# Fitting a helical minibinder to a MobQ family relaxase

This site poses a problem of mixed chemistry: leucines and aromatic rings lie among charged side chains and loop backbone. A binder must cover the oily surface without stranding polar groups away from water. The target is a MobQ family relaxase from Alphaproteobacteria, possibly a single domain of it, and the binder has 82 residues and three helices.

Target sequence: MASFHLAVKTVGRSAGRSATAAAAYRAGVEIADERTGIVHDYTRKQGIEHREIVAPADAPEWARDRSALWNAAEQAETRKNSTVAREYEIALPAELSADERRALTLTFAREISERHGVAVDVAIHAPGRQGDQRNHHAHLLTTTRRIGAEGLGEKSRELDQKTSGEVERWRG

Starting binder: QEEEDYDEEEFEPQIMVTIAFLIIALKKFKKKNKNKKFGAKLAAFAEEILEELKEFKKKYNSKVVDELEKELKELIKELKNQ

Co-folded model of the target and the binder:
């Protein structure tokens, strides 16, 4: 039986991590990190059912280019301990089809994007051939900054603080 | 390393926000797909989310958590009756 999990994580510079590496790995692609000069090449990764970036309607076209988005996100942070990205990991119902899992995941990503004004880089992973065939999951890597017509802007602070009010706001 | 370990404890209320977004997404997705067999599939998924919320509630209990639990239970009932 597949393990259910639901996690929220951050990608911060204080831990020596990068959003370009995280995005390249989740999506199974190559991203050259312009800040560090490191090329993150995960193009041989298997089991990526879907990859897609969701962004607000007024976001520039480059926001949906994975390399451009995450290099811009890294360039926008000037402090050594900045949080560059946030990741949502969610188990997906194995009983749904791949198209249905994609549609559900994109609905979730659009809610995040619309409510917080951020770009959301979605990657849906299939189970390994020899592993638990019910272990479908999604990674949603979001910018921590709002993105609009002028590019990346201010931090979306609602998700960075302990506040009971954020959940109440989405209901209204 | 194949799977990176990030520090996820810094913003514990983010689990509540995640569940709230999942509830919204499930409601919208249900609205588009009214097949009874499909409803049962989503109900099983919602029940797993509810179990996660109950475990979280042991550590962090608030009015918001109670409202999320109530909403999930109602959603599960609706999905089973679809």
């Amino acid at each position: 039986m597949a393990s259910f999990h639901l996690a929220v994580k951050t990608v911060g510079r204080s831990a020596g991590r990068s959003a370009t590496a995280a995005a390249a790995y989740r999506a199974g692609v190559e991203i050259a990190d312009e800040r560090t000069g490191i090329v993150h090449d995960y193009t041989r990764k298997q089991g990526i059912e879907h990859r897609e970036i969701v962004a607000p309607a007024d976001a520039p076209e480059w926001a949906r280019d994975r390399s451009a988005l995450w290099n811009a996100a890294e360039q926008a942070e000037t402090r050594k301990n900045s949080t560059v990205a946030r990741e949502y990991e969610i188990a997906l119902p194995a009983e749904l089809s791949a198209d249905e899992r994609r549609a559900l995941t994109l609905t979730f990503a659009r809610e995040i994007s619309e409510r917080h004004g951020v770009a959301v880089d979605v990657a849906i992973h299939a189970p390994g051939r020899q592993g638990d065939q019910r272990n479908h999951h999604a990674h949603l890597l979001t910018t921590t900054r709002r993105i609009g017509a002028e590019g990346l802007g201010e931090k979306s602070r609602e998700l960075d603080q302990k506040t009971s009010g954020e959940v109440e706001r989405w209901r209204g | 390393q194949e799977e990176e370990d990030y520090d996820e404890e810094e913003f514990e209320p983010q689990i509540m926000v995640t569940i709230a977004f999942l509830i919204i997404a499930l409601k919208k997705f249900k609205k588009k797909n009214k097949n009874k067999k499909f409803g049962a599939k989503l109900a099983a998924f919602a029940e797993e989310i509810l179990e996660e919320l109950k475990e979280f509630k042991k550590k962090y209990n608030s009015k918001v958590v109670d409202e999320l639990e109530k909403e999930l239970k109602e959603l599960i009932k609706e999905l089973k009756n679809q």

Every structure and outcome here comes from computer prediction, not measurement. Each mutant is compared with the working design, the best so far, and all mutations are in the binder.

## The start of helix 1 and its partners

What comes of leucine in place of Asp7 and methionine in place of Gln14? Asp7 grazes target Lys9 and Thr10, while Gln14 rests on target Val8 and hydrogen-bonds to the Leu159 backbone. The mutant is superior by the score and becomes the working design. Leu7 only brushes Lys9, but Met14 lies against Val8 and Leu159. Nonpolar contact may repay the lost hydrogen bond, though neither mutation is tested alone.

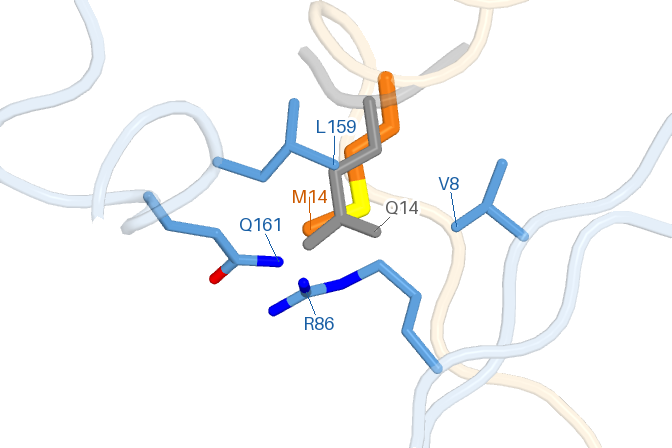
Methionine in place of Gln14, with the old side chain gray, the new one orange, and target Val8, Arg86, Leu159 and Gln161 blue. The close-ups each come from a single predicted structure, whose polar contacts are dashed; the description keeps to bonds found in a majority of the models.

How does methionine fare in place of Glu10, which touches target Ala7? The score is about level, so Glu10 stays. Met10 finds no lasting partner, suggesting that the old contact contributes little.

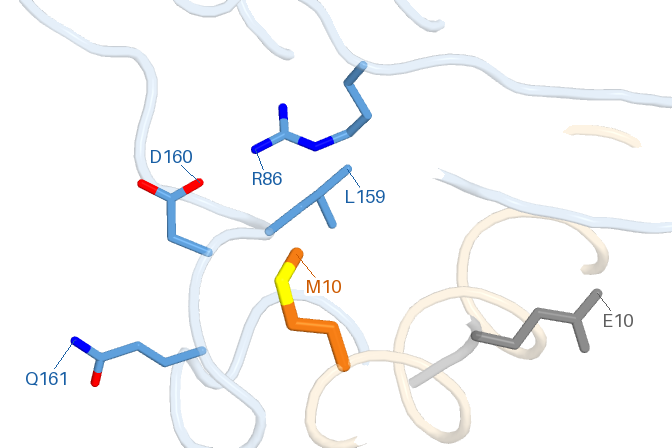
Methionine in place of Glu10, the old binder overlaid on the new pose, near target Arg86, Leu159, Asp160 and Gln161.

## The faces of helices 1 and 2

What follows from leucine in place of both Tyr6 and Phe11, with histidine in place of Phe45? The first two have only glancing contacts, whereas Phe45, on helix 2, nestles among target Phe4, Ala91, Leu92 and Pro93. By the score, this mutant is inferior. Leu6 gains contacts, Leu11 grazes target Val8, and His45 keeps its neighbors while hydrogen-bonding to the Ala91 backbone. A smaller, more polar ring may suit this oily patch less well, but the leucines could also be responsible.

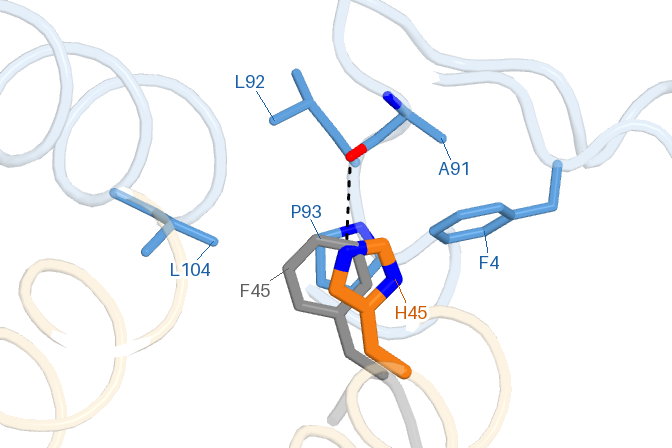
Histidine in place of Phe45, with target Phe4, Ala91, Leu92, Pro93 and Leu104.

And aspartate in place of Glu4, phenylalanine in place of Met16 and histidine in place of Leu22? Glu4 skims target Arg17, Met16 meets target Val167, and Leu22 sits against target Leu6 and Phe108. The combination is inferior by the score. Phe16 has only a light hold on Val167, and His22 adds target Ile90 to its neighbors. Burying polar nitrogens among these hydrocarbons is one plausible cost.

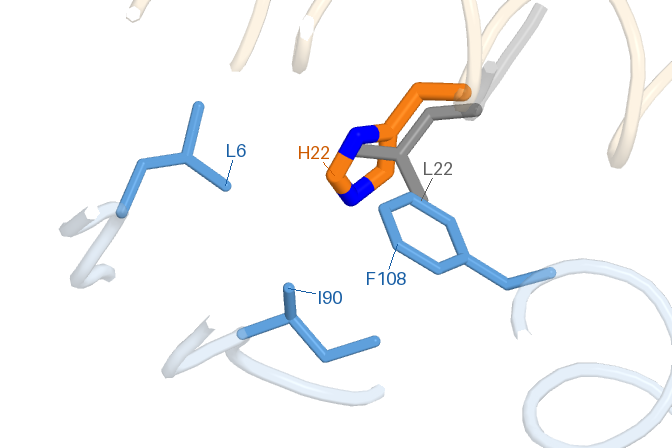
Histidine in place of Leu22, with target Leu6, Ile90 and Phe108.

What about glutamate in place of Leu26, leucine in place of Phe45 and glutamine in place of Glu67? On the target, Leu26 touches Leu104, Phe45 the Phe4 patch, and Glu67, from helix 3, Arg171. The score finds this mutant far inferior. The binder repositions: Glu26 has no stable partner, Leu45 retains only Phe4, and Gln67 moves to target Ser164. Lost nonpolar coverage probably contributes.

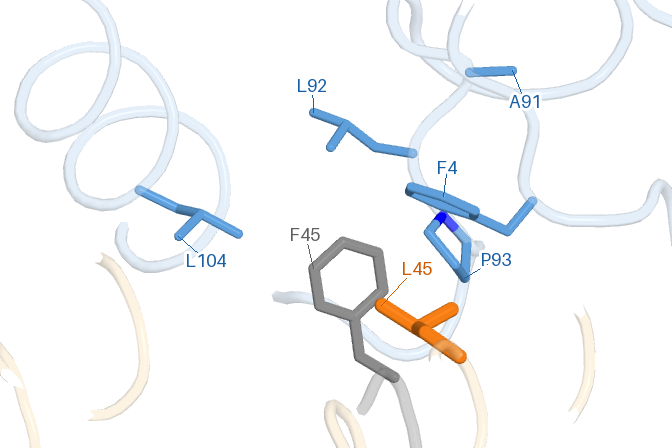
Leucine in place of Phe45, with target Phe4, Ala91, Leu92, Pro93 and Leu104.

What does arginine do in place of Glu48, which leans on target Phe4? It is inferior by the score. Arg48 keeps that contact and adds a salt bridge to target Glu95, so the contacts do not explain the decline.

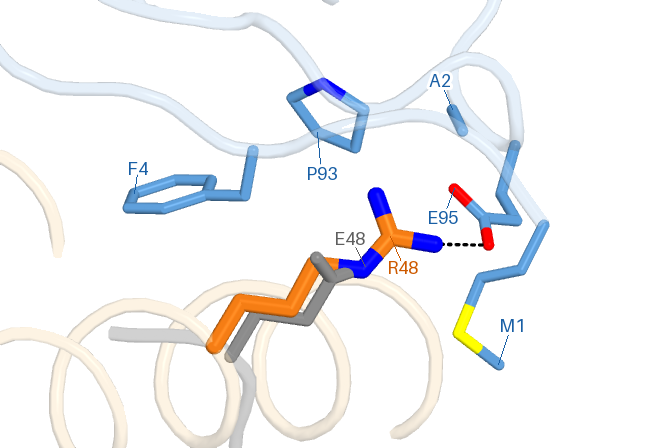
Arginine in place of Glu48, with target Met1, Ala2, Phe4, Pro93 and Glu95.

How do methionine in place of Ile23 and phenylalanine in place of Glu52 compare? Ile23 just reaches target Trp170, and Glu52 contacts target Phe4. The score hardly moves, and neither is kept. Met23 settles on Trp170 and Phe52 extends to target Leu6, but binder Leu22 loses Leu6, so gains and losses may cancel.

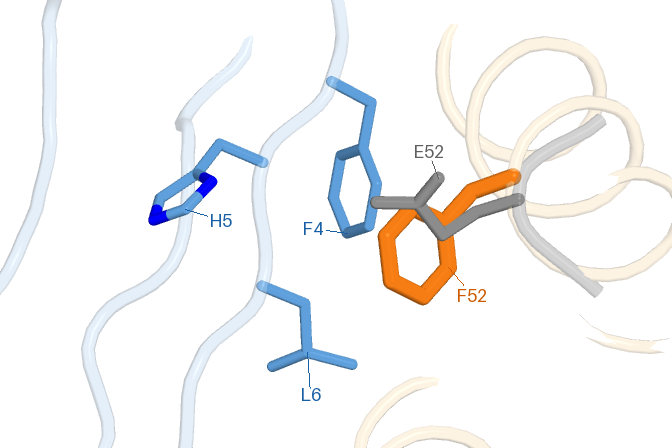
Phenylalanine in place of Glu52, with target Phe4, His5 and Leu6.

What happens with aspartate in place of Ala25, which faces target Thr107 and Phe108? This single mutation is far inferior by the score. Asp25 has the same partners, but binder Leu26, Lys28 and Phe29 each lose a contact. The likely cause is a larger, charged group wedged where only a methyl sat, loosening this stretch of helix.

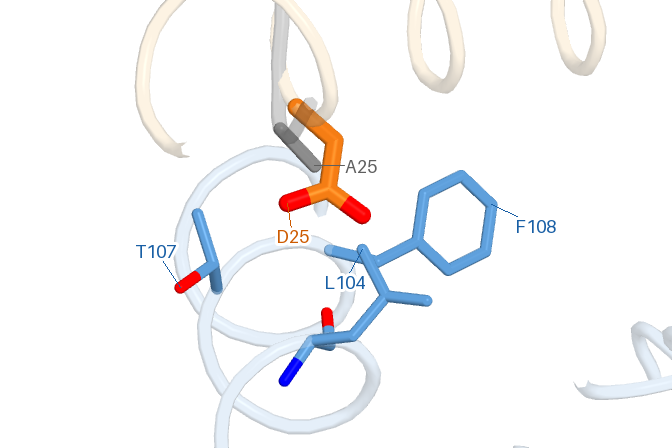
Aspartate in place of Ala25, with target Leu104, Thr107 and Phe108.

## Along helix 1, from the target's loop to its helix

What is the effect of arginine in place of Pro13, which touches target Val167? The mutant is superior by the score and takes over as the working design. Arg13 keeps Val167, lies along target Leu159 and hydrogen-bonds to its backbone. As the binder resettles, its Glu10 forms a salt bridge with target Arg86. Arginine's reach and hydrogen-bond donors seem suited to this loop, and removing proline may also help the helix.

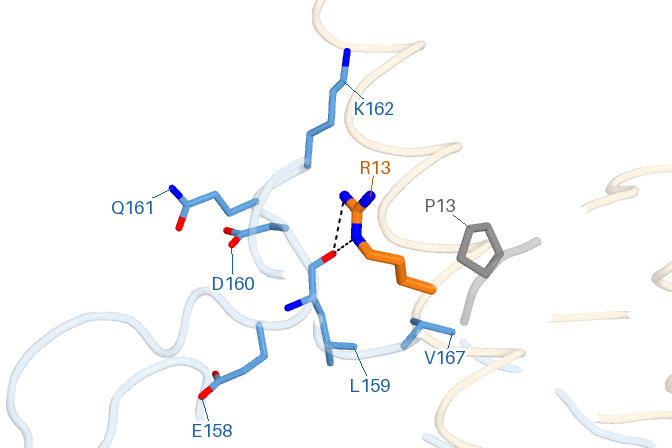
Arginine in place of Pro13, with target Glu158 through Lys162 and Val167.

What of methionine in place of Glu9, now salt-bridged to target Lys162? The two designs are roughly tied by the score, and Glu9 remains. Met9 lies against target Asp160 and Lys162, while binder Arg13 trades hydrogen-bond partners along the loop. The salt bridge appears replaceable.

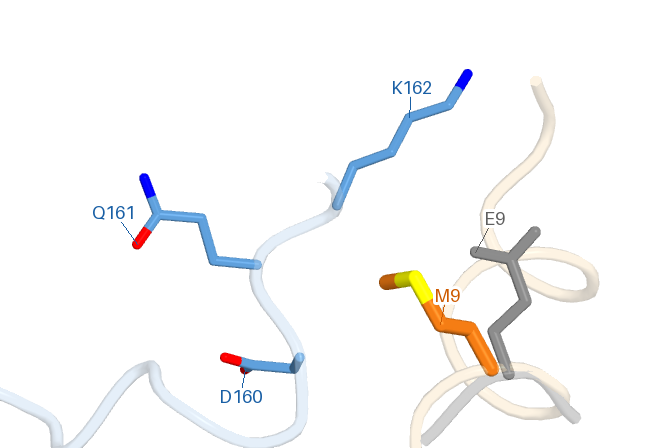
Methionine in place of Glu9, with target Asp160, Gln161 and Lys162.

How about asparagine in place of Ala25 and isoleucine in place of Leu68? Ala25 still faces target Thr107 and Phe108, and Leu68 rests on target Trp170. By the score, the pair is far inferior. Both new residues keep those partners, yet binder Ile24, Leu42 and Phe45 lose contacts. Ile68 may share the blame, but the echo of aspartate suggests that position 25 resists larger polar groups, charged or not.

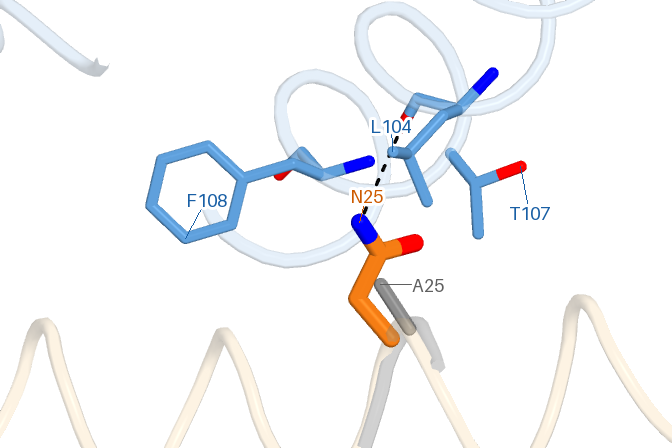
Asparagine in place of Ala25, with target Leu104, Thr107 and Phe108.

What results from tyrosine in place of Phe29 and aspartate in place of Glu48? Phe29 covers target Glu100, Ala103 and Leu104, and Glu48 touches target Phe4. The score is essentially unchanged, and neither is adopted. Tyr29 keeps Ala103 and Leu104 and hydrogen-bonds to the Glu100 backbone, while Asp48 still meets Phe4. Preserving the ring and the negative charge may explain the tolerance.

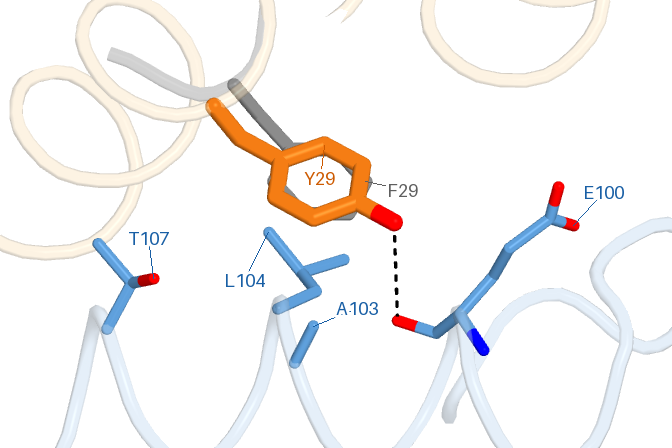
Tyrosine in place of Phe29, with target Glu100, Ala103, Leu104 and Thr107.

## Helix 2 and mutations across the interface

Where do tyrosine in place of Arg13, tryptophan in place of Val17 and alanine in place of Phe45 lead? Arg13 holds target Leu159 and Val167, Val17 touches Leu159, and Phe45 spans target Phe4, Leu92, Pro93 and Leu104. The result is far inferior by the score. Tyr13 and Trp17 spread along the target's loop and add hydrogen bonds, but Ala45 reaches only Pro93. The vacated patch may outweigh those gains, or the new rings may crowd the loop.

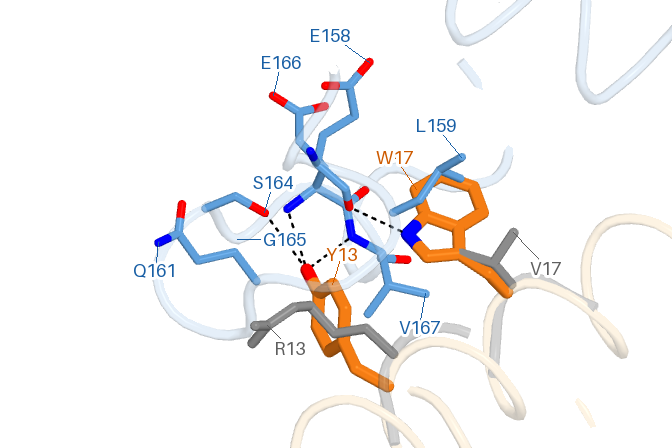
Tyrosine in place of Arg13 and tryptophan in place of Val17, with target Glu158, Leu159, Gln161 and Ser164 through Val167.

What about asparagine in place of Glu3, methionine in place of Ile15 and tyrosine in place of Phe45? Glu3 has no regular partner, Ile15 touches target Leu6 and Val8, and Phe45 covers the Phe4 patch. Superior by the score, this mutant becomes the working design. Asn3 stays free and Met15 keeps only Val8, while Tyr45 contacts target Phe4, Ala91, Leu92 and Pro93 and hydrogen-bonds to the Ala91 backbone. Histidine made that bond too, so pairing it with a larger ring may be what helps, although tyrosine's share is not isolated.

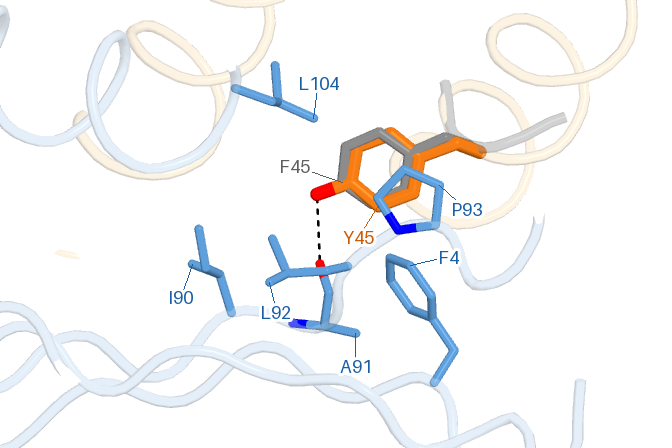
Tyrosine in place of Phe45, with target Phe4, Ile90 through Pro93, and Leu104.

How does glutamine do in place of Phe38, which lies over target Leu96 and Glu100? The score shows little difference, so Phe38 is retained. Gln38 hydrogen-bonds to Glu100, and binder Lys36 forms a salt bridge with it. Polar contacts apparently can substitute for the ring here.

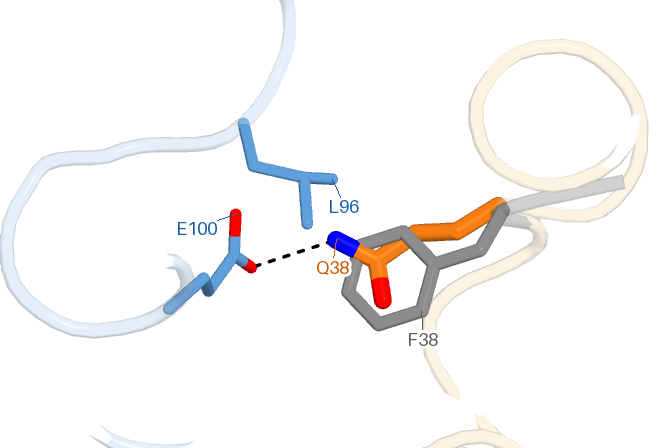
Glutamine in place of Phe38, with target Leu96 and Glu100.

What follows from lysine in place of Arg13, alanine in place of Ile24 and proline in place of Phe29? On the target, Arg13 engages Leu159, Lys162 and Val167, Ile24 meets Glu111 and Trp170, and Phe29 covers Leu96, Glu100, Ala103 and Leu104. The mutant proves far inferior by the score. The binder moves, Lys13 keeps only Leu159 without the hydrogen bond, and Ala24 and Pro29 lose touch. All three losses could matter, and proline probably distorts the helix.

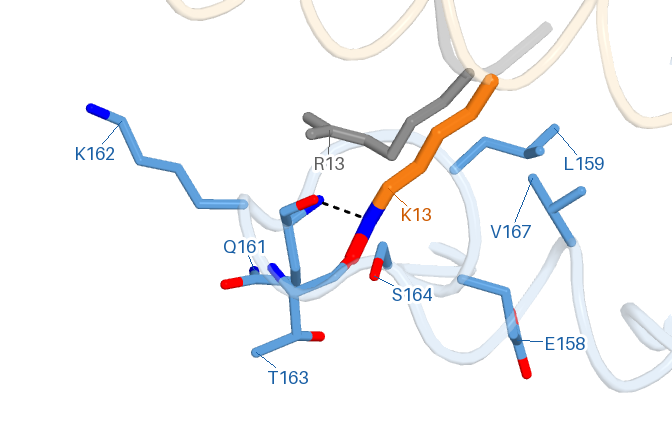
Lysine in place of Arg13, with target Glu158, Leu159, Gln161 through Ser164, and Val167.

And leucine in place of Phe38, asparagine in place of Tyr45 and glutamine in place of Glu67? Phe38 touches target Leu96 and Glu100, Tyr45 occupies the Phe4 patch, and Glu67 is salt-bridged to target Arg171. By the score, the trio is far inferior. In an altered pose, Leu38 keeps only Leu96, Asn45 only target Pro93, and Gln67 gives up its bridge for target Val167. Losing the ring at 45 is a likely cause, though losing the charge at 67 may contribute.

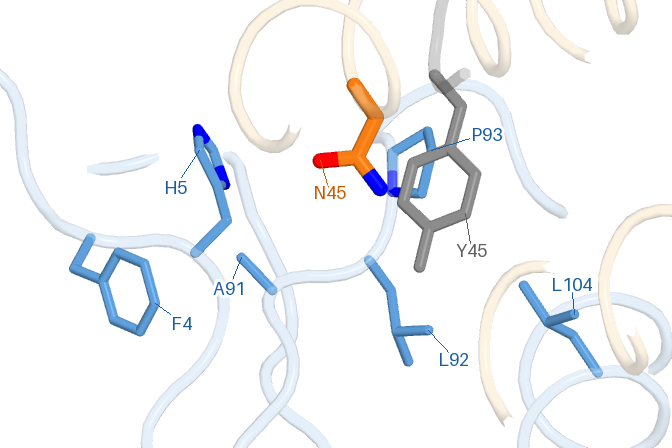
Asparagine in place of Tyr45, with target Phe4, His5, Ala91 through Pro93, and Leu104.

## What the target asks of a binder

The best design carries Asn3, Leu7, Arg13, Met14, Met15 and Tyr45. It is far superior to the start by the score, and its interface is predicted with confidence.

Final binder: QENEDYLEEEFERMMMVTIAFLIIALKKFKKKNKNKKFGAKLAAYAEEILEELKEFKKKYNSKVVDELEKELKELIKELKNQ

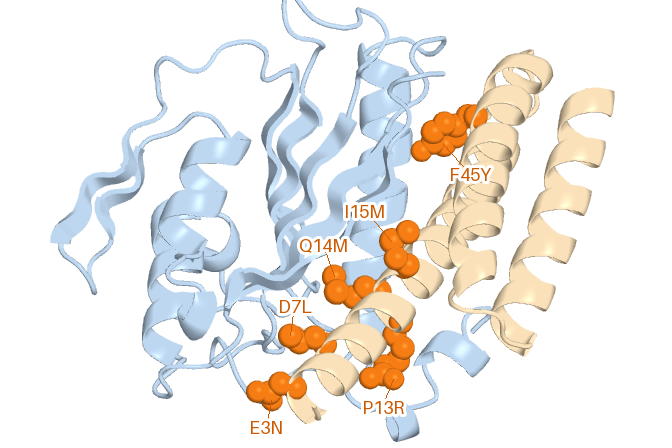
The final complex, with the target pale blue, the binder pale orange and side chains that differ from the start as orange spheres.

The predictions favor a largely nonpolar face on helix 1, with Met14, Phe21, Leu22, Ile24, Leu26 and an aromatic ring at 29 covering the target from Val8 and Leu159 across Phe108 to Leu104. They favor a small alanine at binder position 25 and arginine at 13, reaching the target's loop backbone. Helix 2 does best with a large aromatic at 45, with tyrosine also bonding to target Ala91. Helix 3 rests on target Trp170 and offers glutamates to Arg171.

Binder positions 9 and 38 appear flexible. The predictions argue against larger polar residues at 25 and arginine at 48. Less directly, because these mutations come in groups, they disfavor smaller residues at 45, polar ones at 22 or 26, proline at 29 and glutamine at 67. An added contact does not by itself promise stronger predicted binding.